Biochemist: What is the target?

Structural biologist: It is an LprI-like N-terminal domain-containing protein from Hydrogenophaga, annotated as a lysozyme inhibitor. The site is a largely helical surface mixing aromatic, aliphatic and charged side chains.

Biochemist: The target sequence is: MRRLAALLCLSLVVTASAAQAPDDLPKDCAKAETQRQLTACAYRDFEHAQAAYAAVFRDLAAGLDTARRTLLRTAQKDWLEYRTSTCEFEASAVRGGSAEPMVRLQCQTRVTRERTNELRRQLNCPEGDLSCLRPVRP

The starting nanobody is: QVQLQESGGGLVQPGGSLRLSCAASGTLDKYGPVGWYRQAPGKERELVASILSLGPTLYAESVEGRFTISRDNVKNTLYLQMNSLKPEDTAMYYCRDLDTDSWGQGTQVTVSS

Computed backbone of the complex, before any changes:
Amino acid sequence: MRRLAALLCLSLVVTASAAQAPDDLPKDCAKAETQRQLTACAYRDFEHAQAAYAAVFRDLAAGLDTARRTLLRTAQKDWLEYRTSTCEFEASAVRGGSAEPMVRLQCQTRVTRERTNELRRQLNCPEGDLSCLRPVRP
Amino acid sequence: QVQLQESGGGLVQPGGSLRLSCAASGTLDKYGPVGWYRQAPGKERELVASILSLGPTLYAESVEGRFTISRDNVKNTLYLQMNSLKPEDTAMYYCRDLDTDSWGQGTQVTVSS
Repeated sequence: MRRLAALLCLSLVVTASAAQAPDDLPKDCAKAETQRQLTACAYRDFEHAQAAYAAVFRDLAAGLDTARRTLLRTAQKDWLEYRTSTCEFEASAVRGGSAEPMVRLQCQTRVTRERTNELRRQLNCPEGDLSCLRPVRP
Repeated sequence: QVQLQESGGGLVQPGGSLRLSCAASGTLDKYGPVGWYRQAPGKERELVASILSLGPTLYAESVEGRFTISRDNVKNTLYLQMNSLKPEDTAMYYCRDLDTDSWGQGTQVTVSS
């Protein structure tokens, strides 16, 4: 059984405290009410988005030759930096507040889902689309 | 794909301390989210602590104030400092790189008098 506590009910003047971890995860996230529960639900959503991203990346990379795989990994590195700075920007309005971890996680989830869709388009690319990276024949 | 190897577990008395290390075979992105998880016998794996990109760290309530997650990007290593250990902290501890969804094989921590 997972447990979480509302540590972010602490005065926000103390420090950039750790947010409540997912062990306050409610059975139904549609009914989450406390900031700890909302943050736990956001973390679960991010974990799901990361798993979907990792799966699509792995499938795409497996179908590429070495040169194209290197280009893909370079794009991945740049994308991680983009996600980081974008979500830093979006979370800055609530920096130091109890909602900051949730807002950051929600941003990271959205950006990750968008990237996953971009990669999935390459994986499922229709014949004739010149922007597609087709697998190299063996 | 990053390979992860945990170390630093062992048997310790209540109130003791341990420091877990997680060495990565490849370079982890310094902004990539990482975490420590644990699994006690008969229970689901649960998050213990996580570093999100540049944001605040996350800790489970049961460990906050006692455990500290950190990373050393030069050594490519993730750490978990565990102080004031309790019998309820007994579990197999795993590190995870969330971007690649890679897990280590685990290191056992046993807190027993």

Structural biologist: Numbering runs sequentially along each chain, without an antibody scheme. All structures and effects on binding here are computed predictions, not laboratory measurements.

Biochemist: What does the nanobody mutant p.Pro56Val + p.Tyr59Thr + p.Leu98Tyr do?

Structural biologist: In CDR2, Pro56 rests on target Glu100, while Tyr59 has no consistent partner. In CDR3, Leu98 packs against target Phe46, and its backbone hydrogen-bonds to target Gln50. The mutant is predicted to impair binding severely. No reliable pose emerges, so the culprit is unclear.

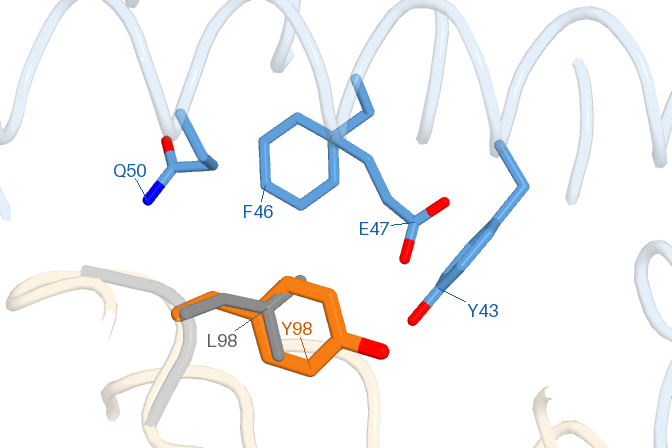
The p.Leu98Tyr replacement is overlaid on the earlier pose near target Phe46 and Gln50, with the old side chain gray, the new orange and target residues blue. Dashes in these pictures mark polar contacts in a single prediction; the text counts only contacts that most of the models share.

Biochemist: And p.Leu52Phe + p.Tyr59Glu?

Structural biologist: Leu52, in CDR2, lies against target Tyr43 and Leu105; Tyr59 lacks a partner. The modelled interface deteriorates sharply, leaving the nanobody's placement uncertain. A ring may be too bulky at 52, though Tyr59 also changes.

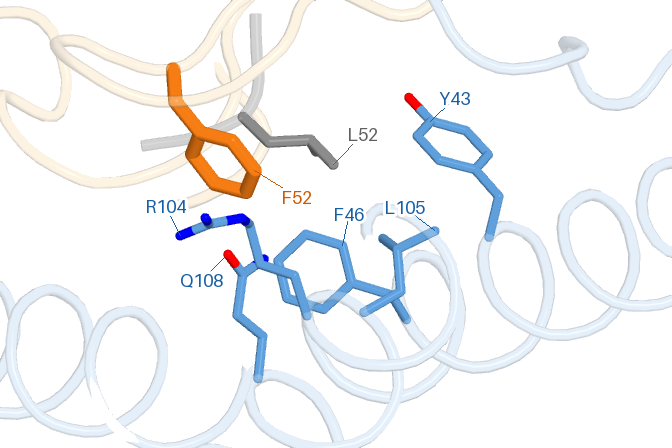
Here p.Leu52Phe is overlaid on the earlier pose beside target Tyr43 and Leu105.

Biochemist: What about p.Tyr31Phe + p.Asp99Leu?

Structural biologist: Tyr31, in CDR1, contacts target Glu81 and Thr84. Asp99, in CDR3, hydrogen-bonds to target Gln50, touches Leu80 and forms a salt bridge with Arg83. This is predicted to destabilize the complex greatly, with no dependable pose. Both replacements remove polar groups, which may matter on this charged patch.

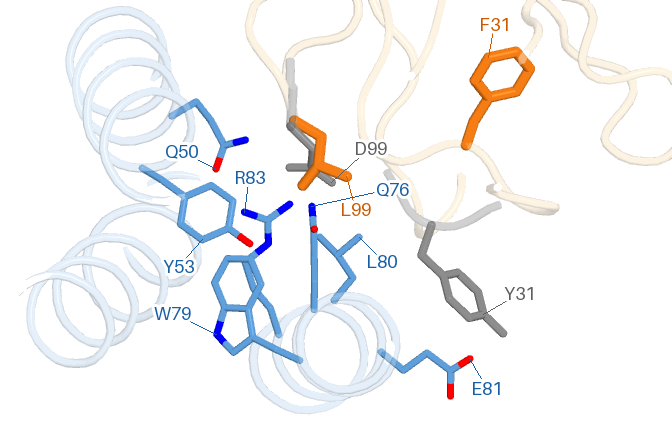
The earlier pose carries p.Tyr31Phe + p.Asp99Leu near target Gln50, Glu81 and Arg83.

Biochemist: How does p.Ser50Ala + p.Gly55Pro + p.Leu98Phe fare?

Structural biologist: In CDR2, Ser50 sits against target Tyr43 and Gly55 grazes target Arg104; Leu98 meets target Phe46 and Gln50. Predicted binding diminishes steeply, and no pose is trustworthy. Proline could strain the loop, or phenylalanine crowd its neighbours. The starting design remains the current lead.

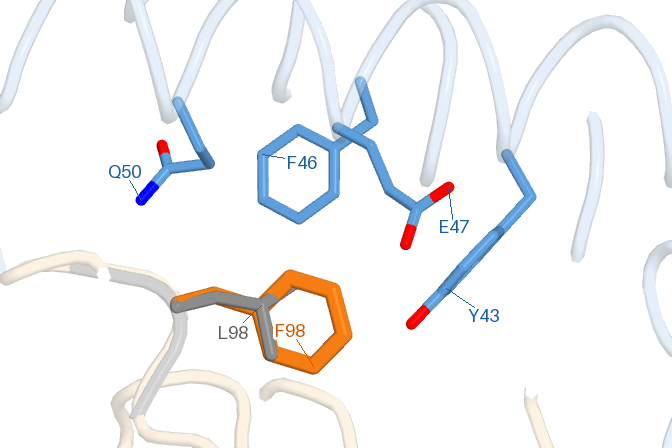
Target Phe46 and Gln50 adjoin p.Leu98Phe, superimposed on the earlier pose.

Biochemist: And p.Asp29His + p.Tyr31Asn + p.Pro56Tyr?

Structural biologist: Asp29, in CDR1, touches target Leu80, Tyr31 touches target Glu81 and Thr84, and Pro56 touches target Glu100. The modelled interface improves, making this the current lead. In a shifted pose, His29 keeps Leu80 and hydrogen-bonds to Glu81, while Asn31 has no steady partner. Tyr56 hydrogen-bonds to target Arg95 and Glu100 and packs against Glu100 and Arg104. Its reach may help, as may removing an acid near Glu81.

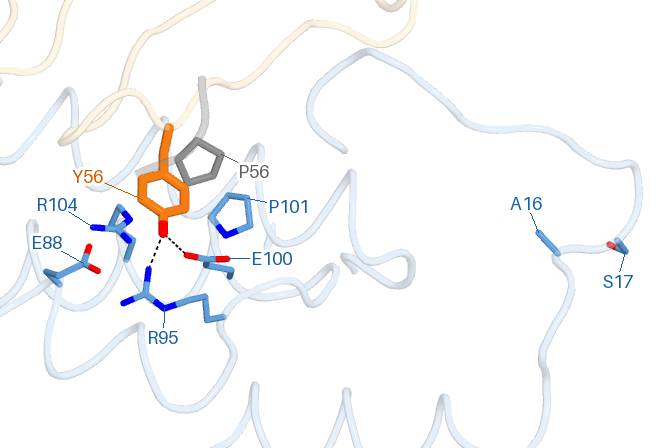
The p.Pro56Tyr replacement appears with target Arg95, Glu100 and Arg104.

Biochemist: What follows from p.Pro33Ile + p.Ser50Ile?

Structural biologist: Pro33, in CDR1, packs on target Phe46, and Ser50 now hydrogen-bonds to target Tyr43. The pair is predicted to impair binding badly. Ile33 only brushes Phe46, Ile50 touches Tyr43 without the hydrogen bond, and the pose shifts, costing binder Leu52 its Tyr43 contact. The branched side chains probably fit poorly.

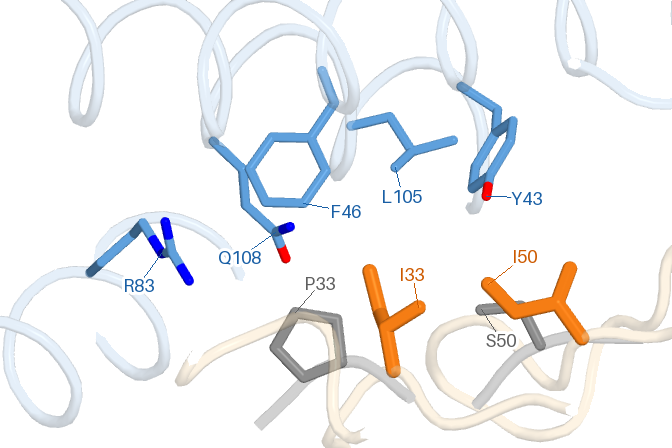
Target Tyr43 and Phe46 are shown with p.Pro33Ile + p.Ser50Ile.

Biochemist: And p.Pro33Ser + p.Leu98Ser?

Structural biologist: Both original residues contact target Phe46, and Leu98 also reaches target Tyr43 and Gln50. The modelled interface deteriorates drastically, without a credible pose. Small polar serines may leave those aromatic rings poorly covered.

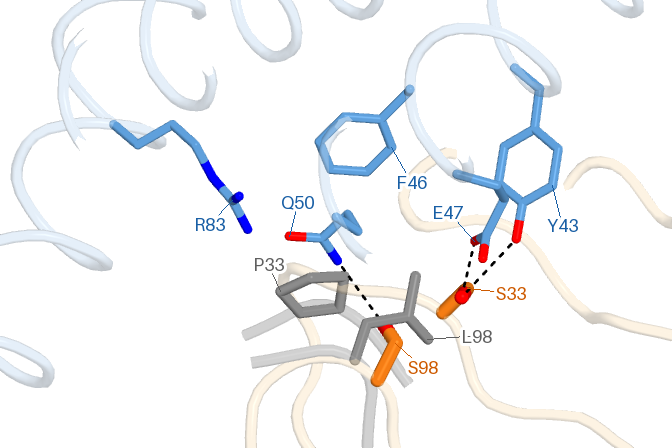
The p.Pro33Ser + p.Leu98Ser replacements appear near target Tyr43, Phe46 and Gln50.

Biochemist: What happens with p.Ser50Asn + p.Tyr56Gln + p.Asp101Ala?

Structural biologist: Ser50 bonds to target Tyr43, Tyr56 engages target Arg95, Glu100 and Arg104, and Asp101, in CDR3, touches target Ala51. Major destabilization of the complex is predicted, and the pose is unresolved. Amides can hydrogen-bond, but perhaps mimic neither serine's compactness nor tyrosine's flat surface.

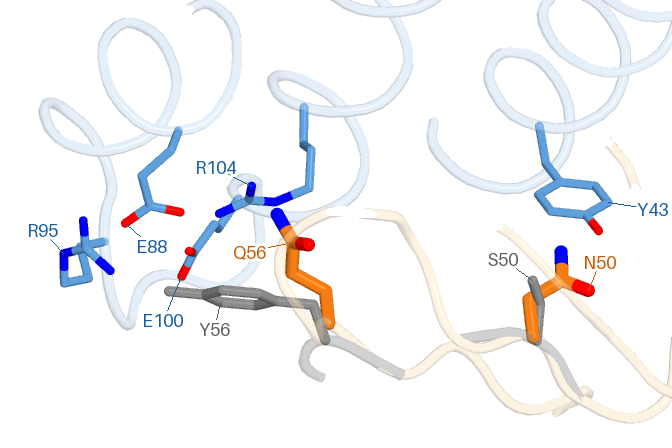
Here p.Ser50Asn + p.Tyr56Gln is laid onto the earlier pose near target Tyr43, Glu100 and Arg104.

Biochemist: And p.Leu52Ile + p.Thr57Ile?

Structural biologist: Leu52 now contacts target Tyr43, Pro101 and Leu105; Thr57, also in CDR2, has no regular partner. This mutant is predicted to boost binding greatly and becomes the current lead. Ile52 packs against target Tyr43, Arg104 and Leu105, and its backbone hydrogen-bonds to Gln108, although binder Leu54 loses target Thr84 and Glu88. Branching nearer the backbone may seat the loop better. Ile57 makes no steady contact but could contribute indirectly.

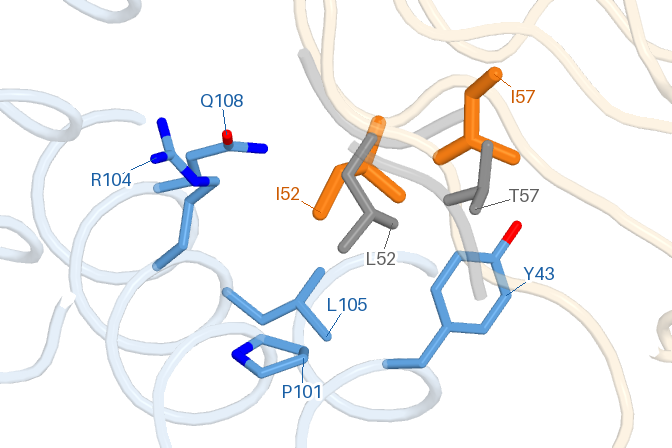
The p.Leu52Ile + p.Thr57Ile pair is shown with target Tyr43, Leu105 and Gln108.

Biochemist: What about p.His29Asn + p.Asp101Glu?

Structural biologist: His29 leans on target Leu80, and Asp101 on target Ala51. Predicted binding is much diminished. Asn29 merely skims Leu80, Glu101 touches target Ala51 and Ala54, and binder Leu58 loses target Thr39. Losing the ring against Leu80 may outweigh the added reach.

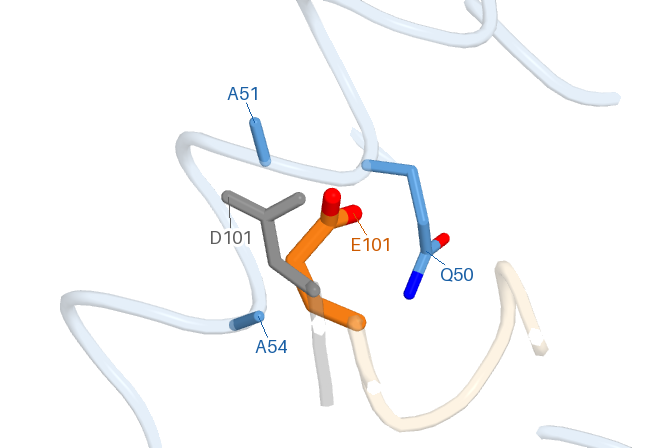
The p.Asp101Glu replacement appears beside target Ala51 and Ala54.

Biochemist: And p.Ser50Tyr + p.Tyr56Arg?

Structural biologist: Ser50 bonds to target Tyr43, while Tyr56 lies against target Glu100, Pro101 and Arg104. The complex is predicted to be strongly destabilized, with no convincing pose. Tyrosine may overfill position 50, and arginine could be repelled by Arg104.

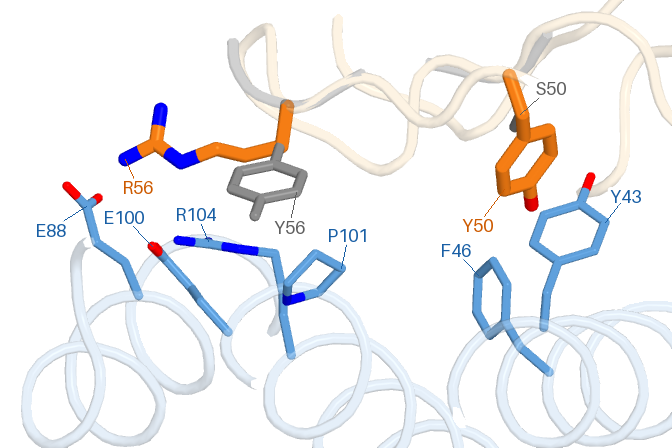
The earlier pose carries p.Ser50Tyr + p.Tyr56Arg near target Tyr43, Glu100 and Arg104.

Biochemist: How about p.Asn31Leu + p.Asp99Trp?

Structural biologist: Asn31 now touches target Leu80 and hydrogen-bonds to Glu81; Asp99 bonds to target Gln76. Predicted binding is essentially unchanged, so the current lead stays. Leu31 packs on Leu80 and Glu81. Trp99 contacts target Tyr53, Trp79 and Leu80, and its backbone bonds to Gln50, but binder Leu98 loses packing on target Phe46 and Gln50. Gains and losses may cancel.

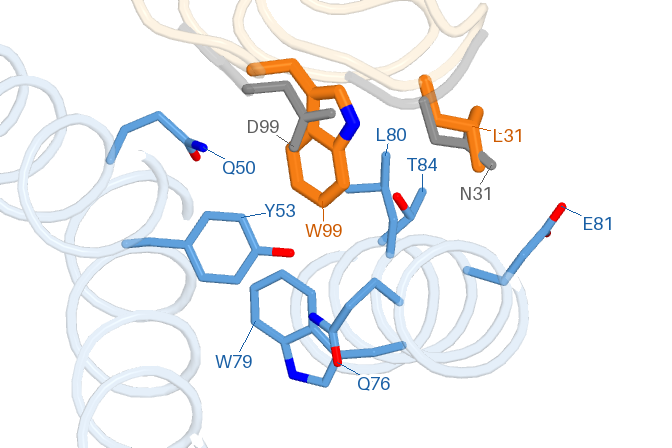
Target Tyr53, Trp79, Leu80 and Glu81 accompany p.Asn31Leu + p.Asp99Trp.

Biochemist: And p.Tyr56Val + p.Leu98Asp?

Structural biologist: Tyr56 covers target Glu100, Pro101 and Arg104; Leu98 covers target Phe46, Glu47 and Gln50. The modelled interface deteriorates severely, and no pose is secure. Valine offers less surface, and aspartate probably suits neither oily Phe46 nor acidic Glu47.

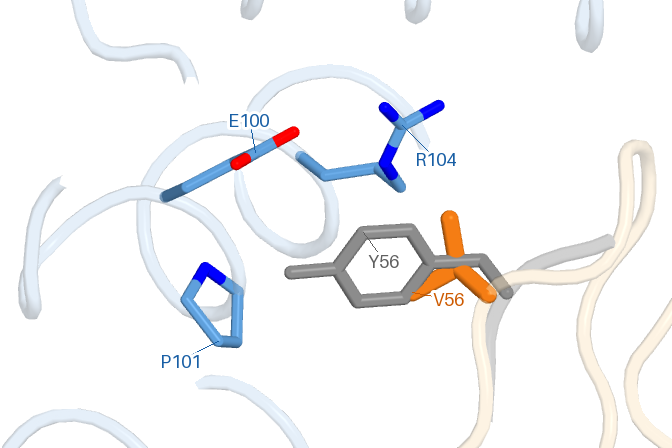
Here p.Tyr56Val is superimposed on the earlier pose by target Glu100, Pro101 and Arg104.

Biochemist: What does p.Asn31Phe + p.Ser50Val do?

Structural biologist: Asn31 hydrogen-bonds to target Glu81, and Ser50 to target Tyr43. The mutant is predicted to impair binding heavily, leaving the pose undetermined. Neither new side chain can make those bonds. Since the Leu31 mutant is tolerated, suspicion falls on Val50 or phenylalanine's bulk.

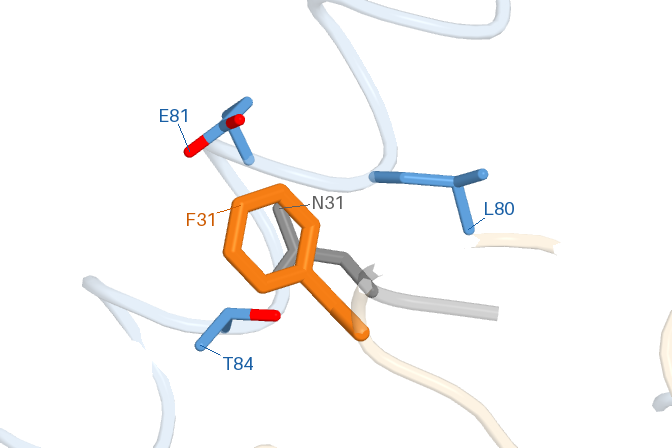
The p.Asn31Phe replacement is overlaid on the earlier pose near target Leu80, Glu81 and Thr84.

Biochemist: And p.Pro33Ala + p.Asp99Asn?

Structural biologist: Pro33 contacts target Phe46 and Gln50, and Asp99 bonds to target Gln76. These replacements are predicted to stabilize the complex and join the current lead. Ala33 keeps Phe46, Asn99 makes only glancing contacts, and binder Asn31 gains packing on target Glu81 and a hydrogen bond to Thr84. Alanine may let CDR1 settle differently, but the contacts don't establish the cause.

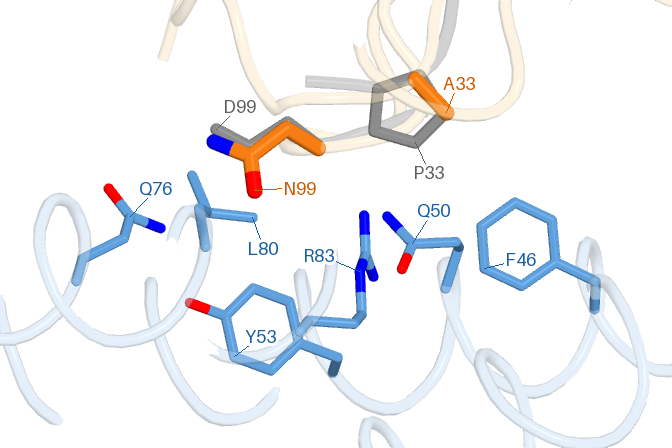
The p.Pro33Ala + p.Asp99Asn pair appears with target Phe46, Gln50 and Gln76.

Biochemist: What about p.His29Ser + p.Lys30Ile + p.Asp101Asn?

Structural biologist: His29 packs on target Lys77 and Leu80, its CDR1 neighbour Lys30 grazes target Glu81, and Asp101 touches target Ala51. A large drop in binding is predicted. The nanobody adopts a different pose: Ser29 has no steady partner, Ile30 brushes target Tyr43, and Asn101 contacts target Thr84 and bonds to Glu88. Losing histidine's packing may again contribute.

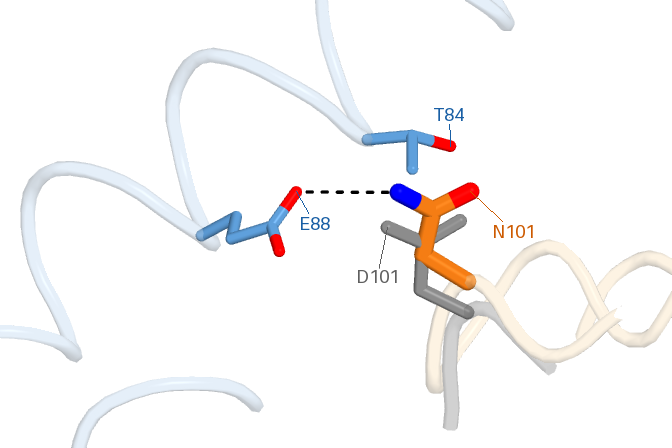
The p.Asp101Asn replacement is shown by target Thr84 and Glu88, with the old binder laid onto the new pose.

Biochemist: Which design is best overall?

Structural biologist: The one carrying p.Asp29His + p.Tyr31Asn + p.Pro33Ala + p.Leu52Ile + p.Pro56Tyr + p.Thr57Ile + p.Asp99Asn. Its interface is confidently modelled, and it is predicted to bind far better than the start.

Its sequence is: QVQLQESGGGLVQPGGSLRLSCAASGTLHKNGAVGWYRQAPGKERELVASIISLGYILYAESVEGRFTISRDNVKNTLYLQMNSLKPEDTAMYYCRDLNTDSWGQGTQVTVSS

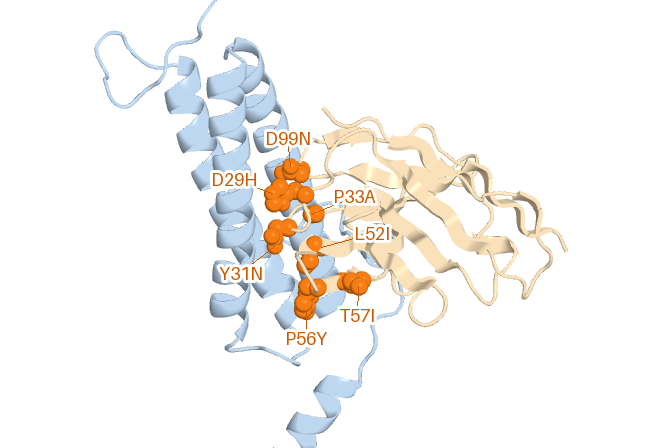
The final complex shows the target in pale blue, the binder in pale orange and side chains differing from the start as orange spheres.

Biochemist: So what does this target want?

Structural biologist: The predictions favor surrounding target Tyr43 with Leu47, a small hydrogen-bonding Ser50, an aliphatic Ile52 and Leu58. Target Phe46 suits compact Ala33 and Leu98, while target Glu47 takes a hydrogen bond from framework Tyr37 and a salt bridge from CDR3 Arg96. At the edges, rings are favored: His29 against target Leu80, and Tyr56 against target Glu100 and Arg104. Positions 31 and 99 allow more variety, with asparagine in both in the best design.

Avoid replacing Ser50, Leu98 or Asp101, or giving up those rings, since every such mutant is predicted to bind much worse. Replacements always come in combination, however, so each single-position preference remains an inference.